# Shaping a minibinder for a Pellino FHA domain

The starting design is a 67-residue minibinder with no reliably predicted position on its target, a Pellino FHA domain-containing protein from Euteleostomi. All structures and effects described here come from a prediction model, and real binding may differ.

Target sequence: MFSPDQENHPAKAPVKYGELIVLGYNGSLPNGDRGRRKSRFALLKRLKANGVKPSTVHIACTPQAAKAISNKDQHSISYTLSRAQTVVVEYTHDSNTDMFQIGRSTESPIDFVVTDTVPGSQSNSDTQSVQSTISRFACRIICERNPPFTARIYAAGFDSSKNIFLGEKAAKWKTVDGQMDGLTTNGVLVMHPRNGFTEDSKPGVWREISVCGNVFSLRETRSAQQRGKMVCTLERSVVWAVTA

Starting binder: MEYYFELTREEFEAFLRRFRGIRQYFEFDSPDGSRLTTREAILDGRYYKLRIIYRKNGRVELRVFEE

In silico complex, binder last:
């Protein structure tokens, strides 16, 4: 439906980068949930650019030093390698991009809120809501504000303090260019259809997106057991983007 | 900075008229019958994110985030 533009002036339609549609959630659905509507999120060019890009890299030798860097009023990603070493990458404003965050949190950084569904009819009534496996700050999409309006997806979203933290046990590595990268615990997967991204495409291969937006096969990033769990949890959380 | 309001539909519509450039990014129908939307708008030259929940009883919950 309709964003009633009730201003004194007719507004021009904003540039639409694409649209996200939630196809399902992790959890049991009762038979015949036929009235349930799909959630939609329009990726519209923002009134004010809010994208970010990596800038200064710091190496902190204590947790206190790392926290001091990440407590600046600036986006950052902290990669904790050990108790004595954290790499903190600052992110600075990028006037050429818009950022959209997706997650289970209702906090202000999240643009597209994904909420849990109630489990099926077999759910125990003593249980409150079933906790979603979707992260509070699951992923982010960054769209270029000028043609060709390229959109890229990255694992993890910045929290309300503008931080992403990859703890000591998180998968992390340095790329060939010496940049840090890593994976989220729950994983962010994108399905690559066999016949390309068309309306007739058939299901294809699931690939994992890293925090810096690199694409990996699940065999590269996860064990066979982990891969089985991740695919099972995604059957109800597939999101399709349509680029305008 | 964040502000919270619980409004009637009429109060919400009056409040919303003060904003310009309203754009709706998000629409989600919750299983409890409420509808959540996210909009972006301008008031007095400042940019705001509005998170709006339309309750089944006709009340509107509004959170306003200054960007």
């Amino acid at each position: 439906m309709f964003s009633p533009d009730q201003e004194n002036h007719p507004a021009k339609a904003p540039v639409k980068y694409g649209e996200l549609i939630v196809l399902g959630y992790n959890g049991s659905l009762p038979n015949g949930d036929r009235g349930r509507r799909k959630s939609r999120f329009a990726l519209l060019k923002r009134l004010k650019a809010n994208g970010v890009k990596p800038s200064t890299v710091h190496i902190a030798c204590t947790p206190q030093a790392a926290k001091a860097i990440s407590n600046k009023d600036q986006h950052s990603i902290s990669y904790t390698l050990s108790r004595a070493q954290t790499v903190v990458v600052e992110y600075t404003h990028d006037s050429n991009t818009d950022m959209f965050q997706i997650g289970r949190s209702t906090e202000s950084p999240i643009d597209f809120v994904v909420t849990d569904t109630v489990p099926g009819s077999q759910s125990n009534s003593d249980t409150q809501s079933v906790q979603s496996t979707i992260s509070r700050f699951a992923c982010r999409i960054i769209c270029e504000r000028n043609p060709p309006f390229t959109a890229r997806i990255y694992a993890a979203g910045f929290d309300s303090s503008k931080n992403i933290f990859l703890g000591e046990k998180a998968a992390k590595w340095k790329t060939v260019d010496g940049q840090m990268d890593g994976l989220t615990t729950n994983g962010v997967l994108v399905m690559h259809p066999r016949n390309g991204f068309t309306e007739d495409s058939k299901p294809g291969v699931w690939r994992e997106i890293s925090v810096c937006g690199n694409v990996f096969s699940l065999r590269e990033t996860r064990s066979a057991q982990q891969r089985g769990k991740m695919v099972c949890t995604l059957e109800r959380s597939v999101v399709w983007a349509v680029t305008a | 900075m964040e502000y919270y309001f619980e409004l009637t539909r009429e109060e919400f519509e009056a409040f919303l008229r003060r904003f310009r450039g309203i754009r709706q990014y998000f629409e989600f129908d919750s299983p409890d019958g409420s509808r959540l939307t996210t909009r972006e708008a301008i008031l007095d030259g400042r940019y705001y994110k509005l998170r709006i929940i339309y309750r089944k009883n006709g009340r509107v919950e509004l959170r306003v985030f200054e960007e």

Each design makes replacements in the parent, the best binder so far, and is compared with it.

## The helix and its neighboring loop

Q: Would swapping the parent for R17K+R20K improve predicted binding?

A: No, it is a lateral change, and the parent stays. Lysine preserves the positive charge in the binder's first helix and a nearby loop, and neither version settles on the target.

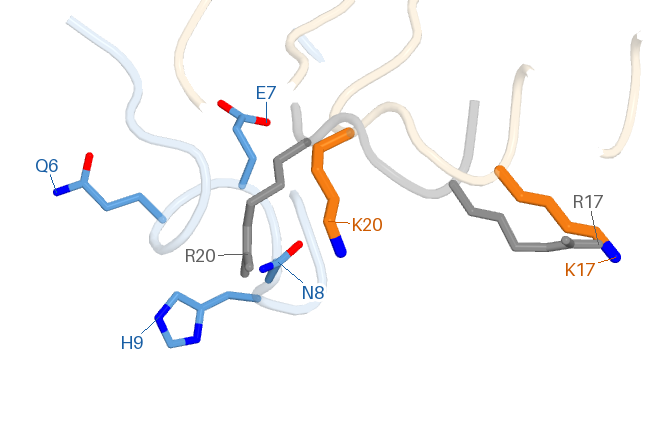
R17K+R20K near target Q6, E7, N8 and H9, with old side chains gray, new ones orange and target residues blue. These views use one predicted model apiece and draw its polar contacts as dashes; the text goes by what most predictions agree on, which may be fewer bonds.

## Strands 4 and 5

Q: Is F65W likely to hurt the interaction?

A: No, it should help, and it becomes the parent. The binder now has a defined pose, with W65 on strand 5 resting against target S108. The larger ring may offer this target loop more surface to lean on.

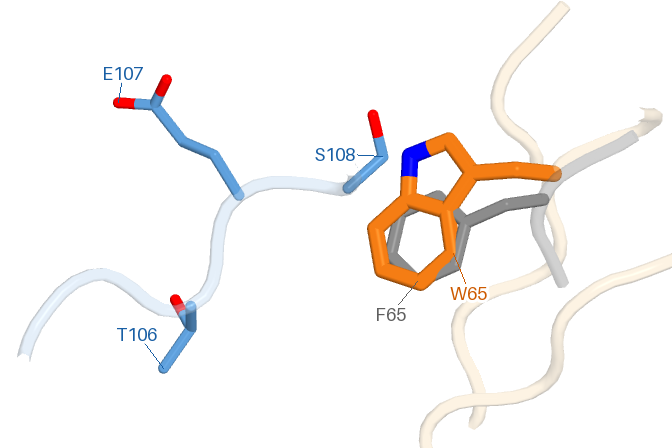
F65W beside target T106, E107 and S108.

Q: Is W65D predicted to bind more tightly than the parent?

A: No, expected binding is weaker. The contact with target S108 disappears along with the pose. Aspartate is small and charged, and probably cannot stand in for a broad ring.

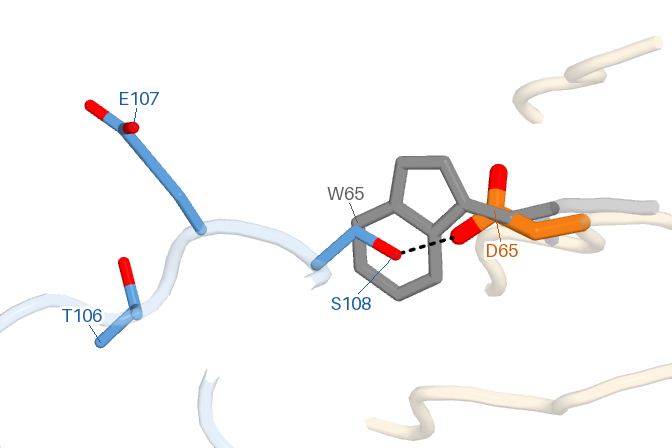
W65D beside target T106, E107 and S108.

Q: Would Y47R be a step forward in the model?

A: No, a large setback. Binder Y47, on strand 4, lies against target L47 and K48, whereas the arginine design has no dependable pose. Trading a ring for a positive charge beside a lysine may be the trouble.

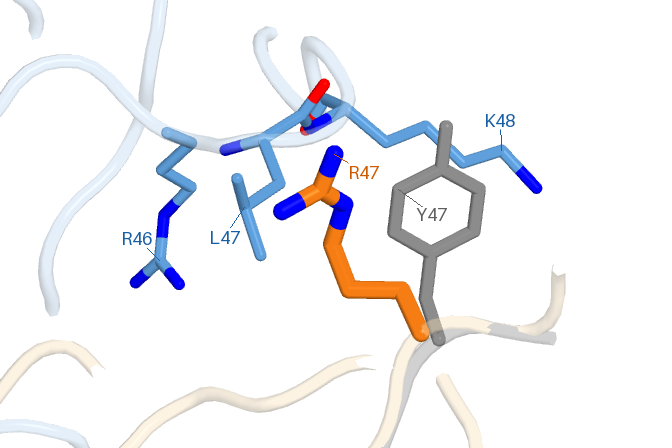
Y47R laid onto the parent's pose, near target R46, L47 and K48.

## Strands 2 and 3

Q: Should we expect R23F to harm binding?

A: Yes, it likely does. Binder R23, on strand 2, touches target P14 and L47 and hydrogen-bonds to the backbone of target K45. With phenylalanine the placement becomes uncertain, suggesting that this spot prefers a flexible, polar side chain.

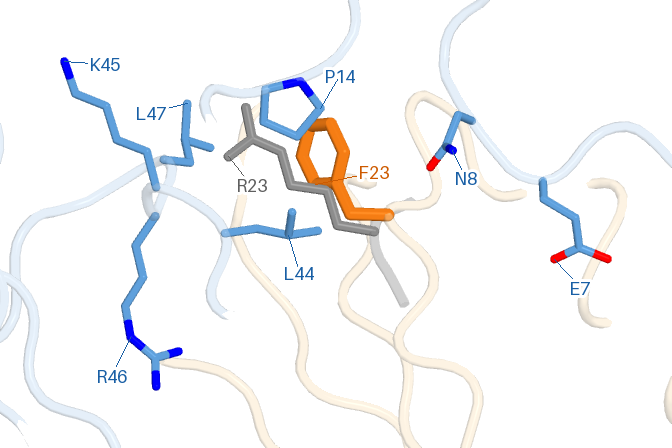
R23F near target P14, K45 and L47.

Q: Does Q24Y+P31N+E40V tighten predicted binding?

A: No, it is far weaker, with no clear pose. In the parent, Q24 grazes target A42 and L44, and loop residue P31 makes no lasting contact. E40, on strand 3, meets target L47 and forms a salt bridge with target R46. Valine cannot form that bridge, a plausible cause, though no replacement here is isolated.

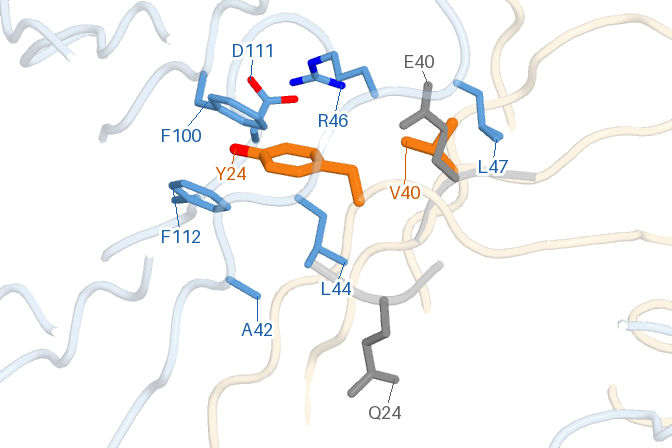
Q24Y and E40V laid onto the parent's pose, near target A42, L44, R46 and L47.

Q: Would Y25P+E40P+Y47W make a better modelled binder?

A: No, a severe setback that leaves the binder unplaced. Binder Y25 pairs backbone to backbone with target A42 and contacts target L44 and F100. Proline lacks the amide hydrogen used in strand pairing, so it may disrupt both strands 2 and 3. The E40 salt bridge and the Y47 side chain also go, so the cause is unresolved.

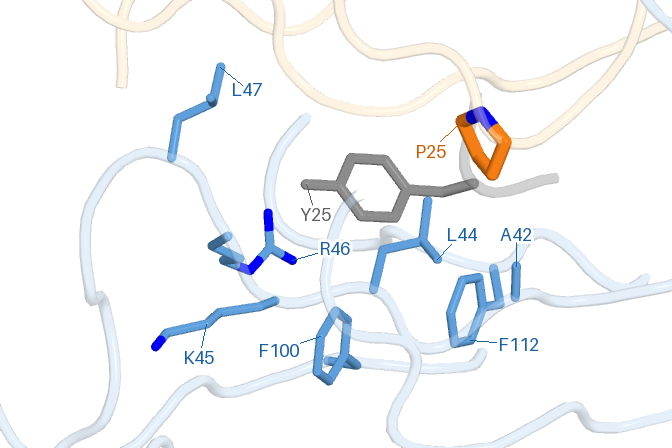
Y25P laid onto the parent's pose, near target A42, L44 and F100.

Q: Is R20A+G21I+Y25Q likely to damage the interaction?

A: Yes, it is predicted to, and the pose becomes unreliable. Binder R20 and G21 only brush target D5 and L47, respectively. Polar glutamine may suit target L44 and F100 less well than tyrosine does, but replacing glycine could also strain the binder's loop.

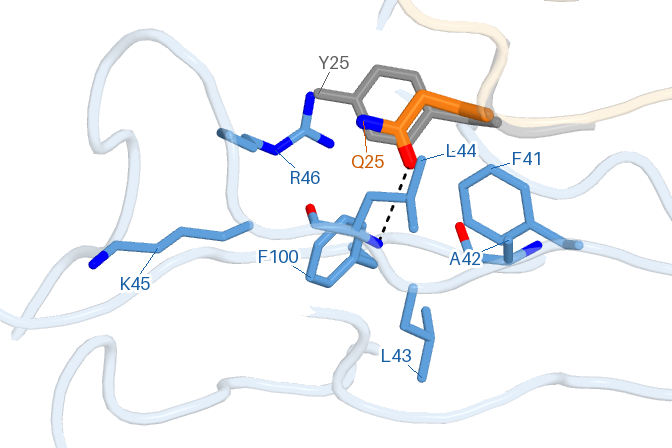
Y25Q near target A42, L44 and F100.

Q: Is tighter binding expected from F28Q+S30H+T38I?

A: Yes, and all three replacements carry forward. Binder F28 simply leans on target S39; Q28 keeps that contact and hydrogen-bonds to both S39 and the backbone of target V113. On strand 3, I38 sits against target D111, which threonine only skims. Binder position 30 has no persistent contact either way, while binder L36 and R51 now reach target V113 and T106, respectively. Added polar bonds and closer packing could both contribute.

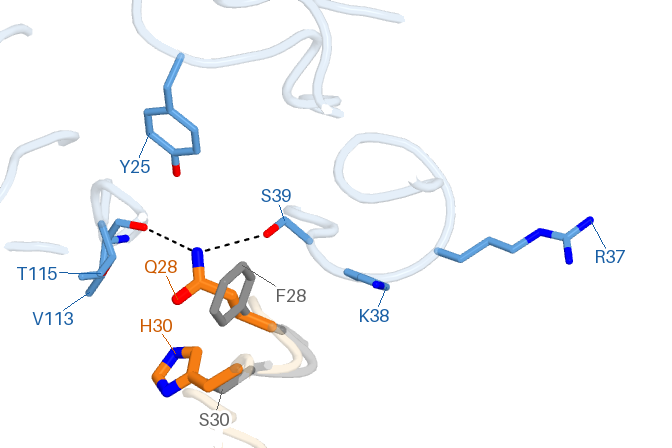
F28Q and S30H near target R37, S39, V113 and T115.

Q: Would adopting Q24T improve the prediction?

A: No, it is a major setback, and the pose is lost. Binder Q24 hardly reaches target L44, so its contacts do not explain the drop.

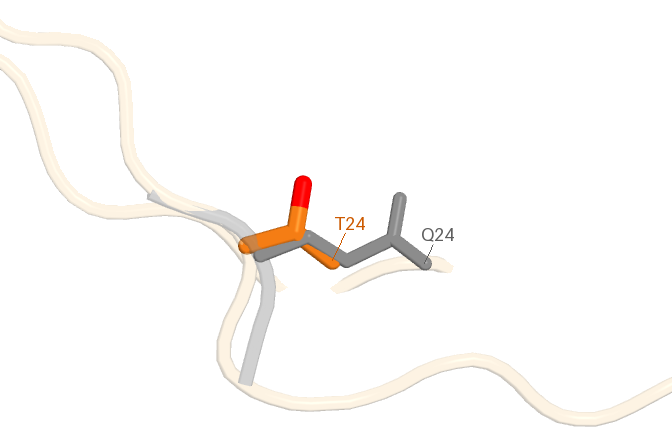
Q24T, with no target residue close enough to draw.

Q: Is R23Q likely to weaken the interaction?

A: No, it should help, and it becomes the parent. Glutamine retains arginine's contacts with target P14 and L47 and its hydrogen bond to the target K45 backbone. Elsewhere, binder R51 exchanges packing on target T106 for a hydrogen bond. Staying polar while shedding positive charge may suit a target stretch containing K45, R46 and K48.

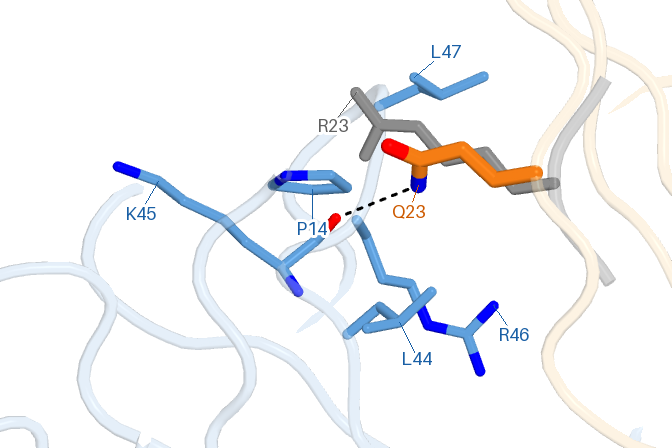
R23Q near target P14, K45, R46 and L47.

Q: Does G21W+I38L+E40W bind more tightly in the model?

A: No, predicted binding is much weaker, with no settled pose. The parent's G21 skims target L47, I38 meets target D111, and E40 pairs with target R46. Again a design without that salt bridge fares badly, though crowding from the tryptophans or the reshaped side chain at 38 could also matter.

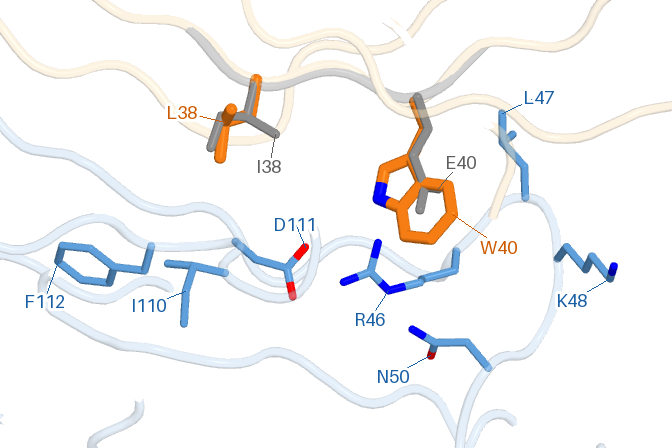
E40W and I38L laid onto the parent's pose, near target R46, L47 and D111.

Q: Would Y25L+F26S be a predicted upgrade?

A: Yes, an improvement, and both replacements are kept. Binder L25 preserves the backbone pairing with target A42 and the packing on L44, while exchanging target F100 for D111. Binder S26 still touches target F41 and F112, loses V113, and adds a hydrogen bond to the target D111 backbone.

Binder Q23 gains target L44, and Q28 gains packing on target F112 and V113. Hydrogen bonds from binder Q28 to target S39 and from binder D29 to target K38 are lost. Smaller side chains may let strand 2 nestle closer, though neither replacement is tested alone.

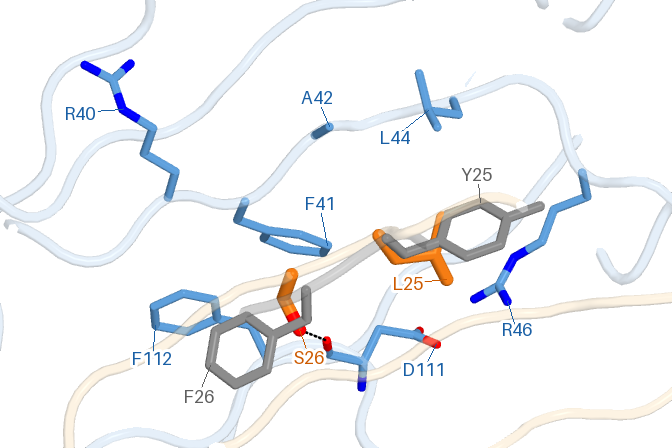
Y25L+F26S near target F41, A42, L44, D111 and F112.

## Strand 2 and the loop after it

Q: Is P31D expected to hurt?

A: No, the interaction probably stays the same, and proline remains. In this parent, P31 rests on target P30, N31 and T115, with a backbone hydrogen bond to N31. Aspartate holds none of these steadily, so they seem dispensable.

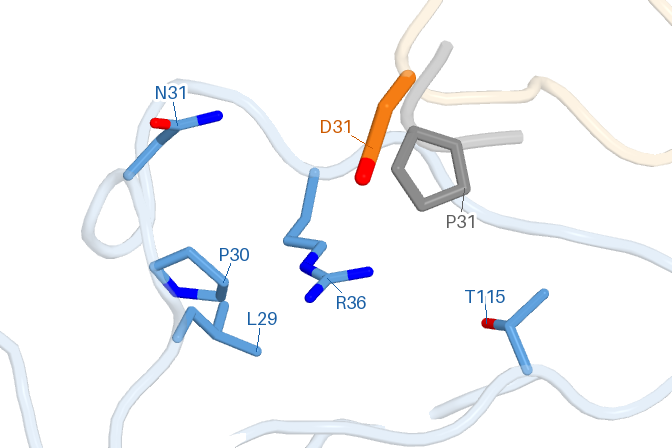
P31D near target P30, N31 and T115.

Q: Does Q24T strengthen predicted binding in the present parent?

A: No, it is essentially unchanged, so glutamine stays. Both side chains only graze target A42 and L44, and binder P31 slips off target T115. The same replacement is very costly in an earlier parent; perhaps the interface has since become more tolerant.

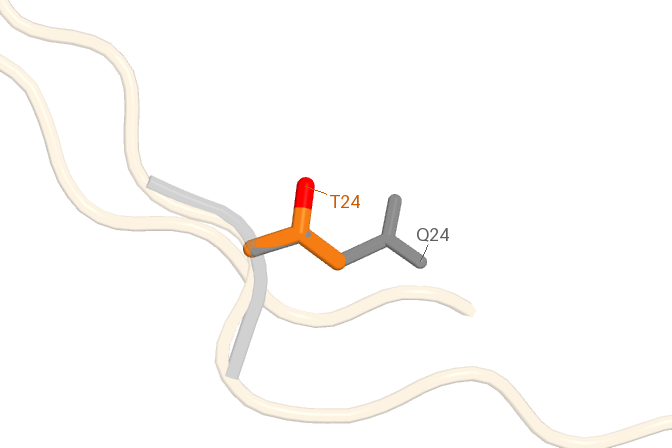
Q24T in the later parent, with no target residue near enough to show.

Q: Would exchanging the parent for L25I improve modelled binding?

A: No, a setback. Isoleucine keeps the backbone bond to target A42 but contacts F41 instead of L44 and D111, and binder Q23 also loses target L44. Branching closer to the backbone probably denies isoleucine the reach of leucine.

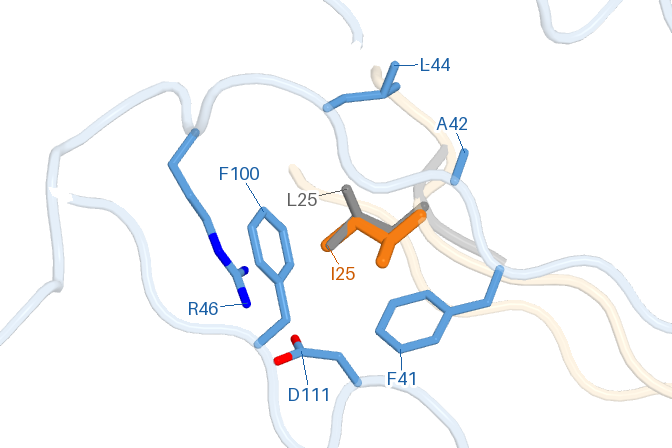
L25I near target F41, A42, L44 and D111.

## The whole interface

The best design combines R23Q+Y25L+F26S+F28Q+S30H+T38I+F65W. It has a confident pose and is predicted to bind far better than the start.

Final binder: MEYYFELTREEFEAFLRRFRGIQQLSEQDHPDGSRLTIREAILDGRYYKLRIIYRKNGRVELRVWEE

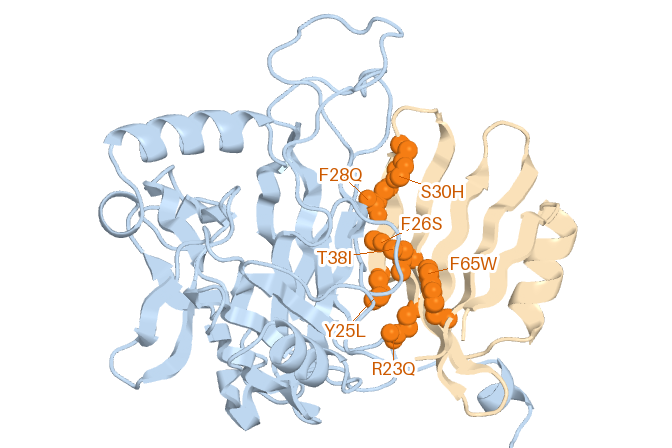
The final complex, with the target pale blue, the binder pale orange and side chains that differ from the start as orange spheres.

The predictions favor a binder whose strand 2 pairs with the target's strand, through backbone bonds from L25 to target A42 and from E27 to target R40. Along it, they favor neutral, polar glutamine at 23, leucine at 25 to reach target L44, and serine at 26 and glutamine at 28 to bond to the backbone of target D111 and V113. Serine 26 and glutamine 28 are supported only in combination with other replacements.

Around that strand, binder W65 supplies a large ring for target S108, Y47 covers target L47 and K48, and I38 meets target D111. Salt bridges join binder E27, E40 and K49 to target R37, R46 and D111, respectively, although none is tested in isolation.

The model disfavors phenylalanine at binder position 23, isoleucine at 25, arginine at 47 and aspartate at 65. Combinations that remove E40 or put proline or glutamine at 25 also fare poorly, and threonine at 24 is neutral at best.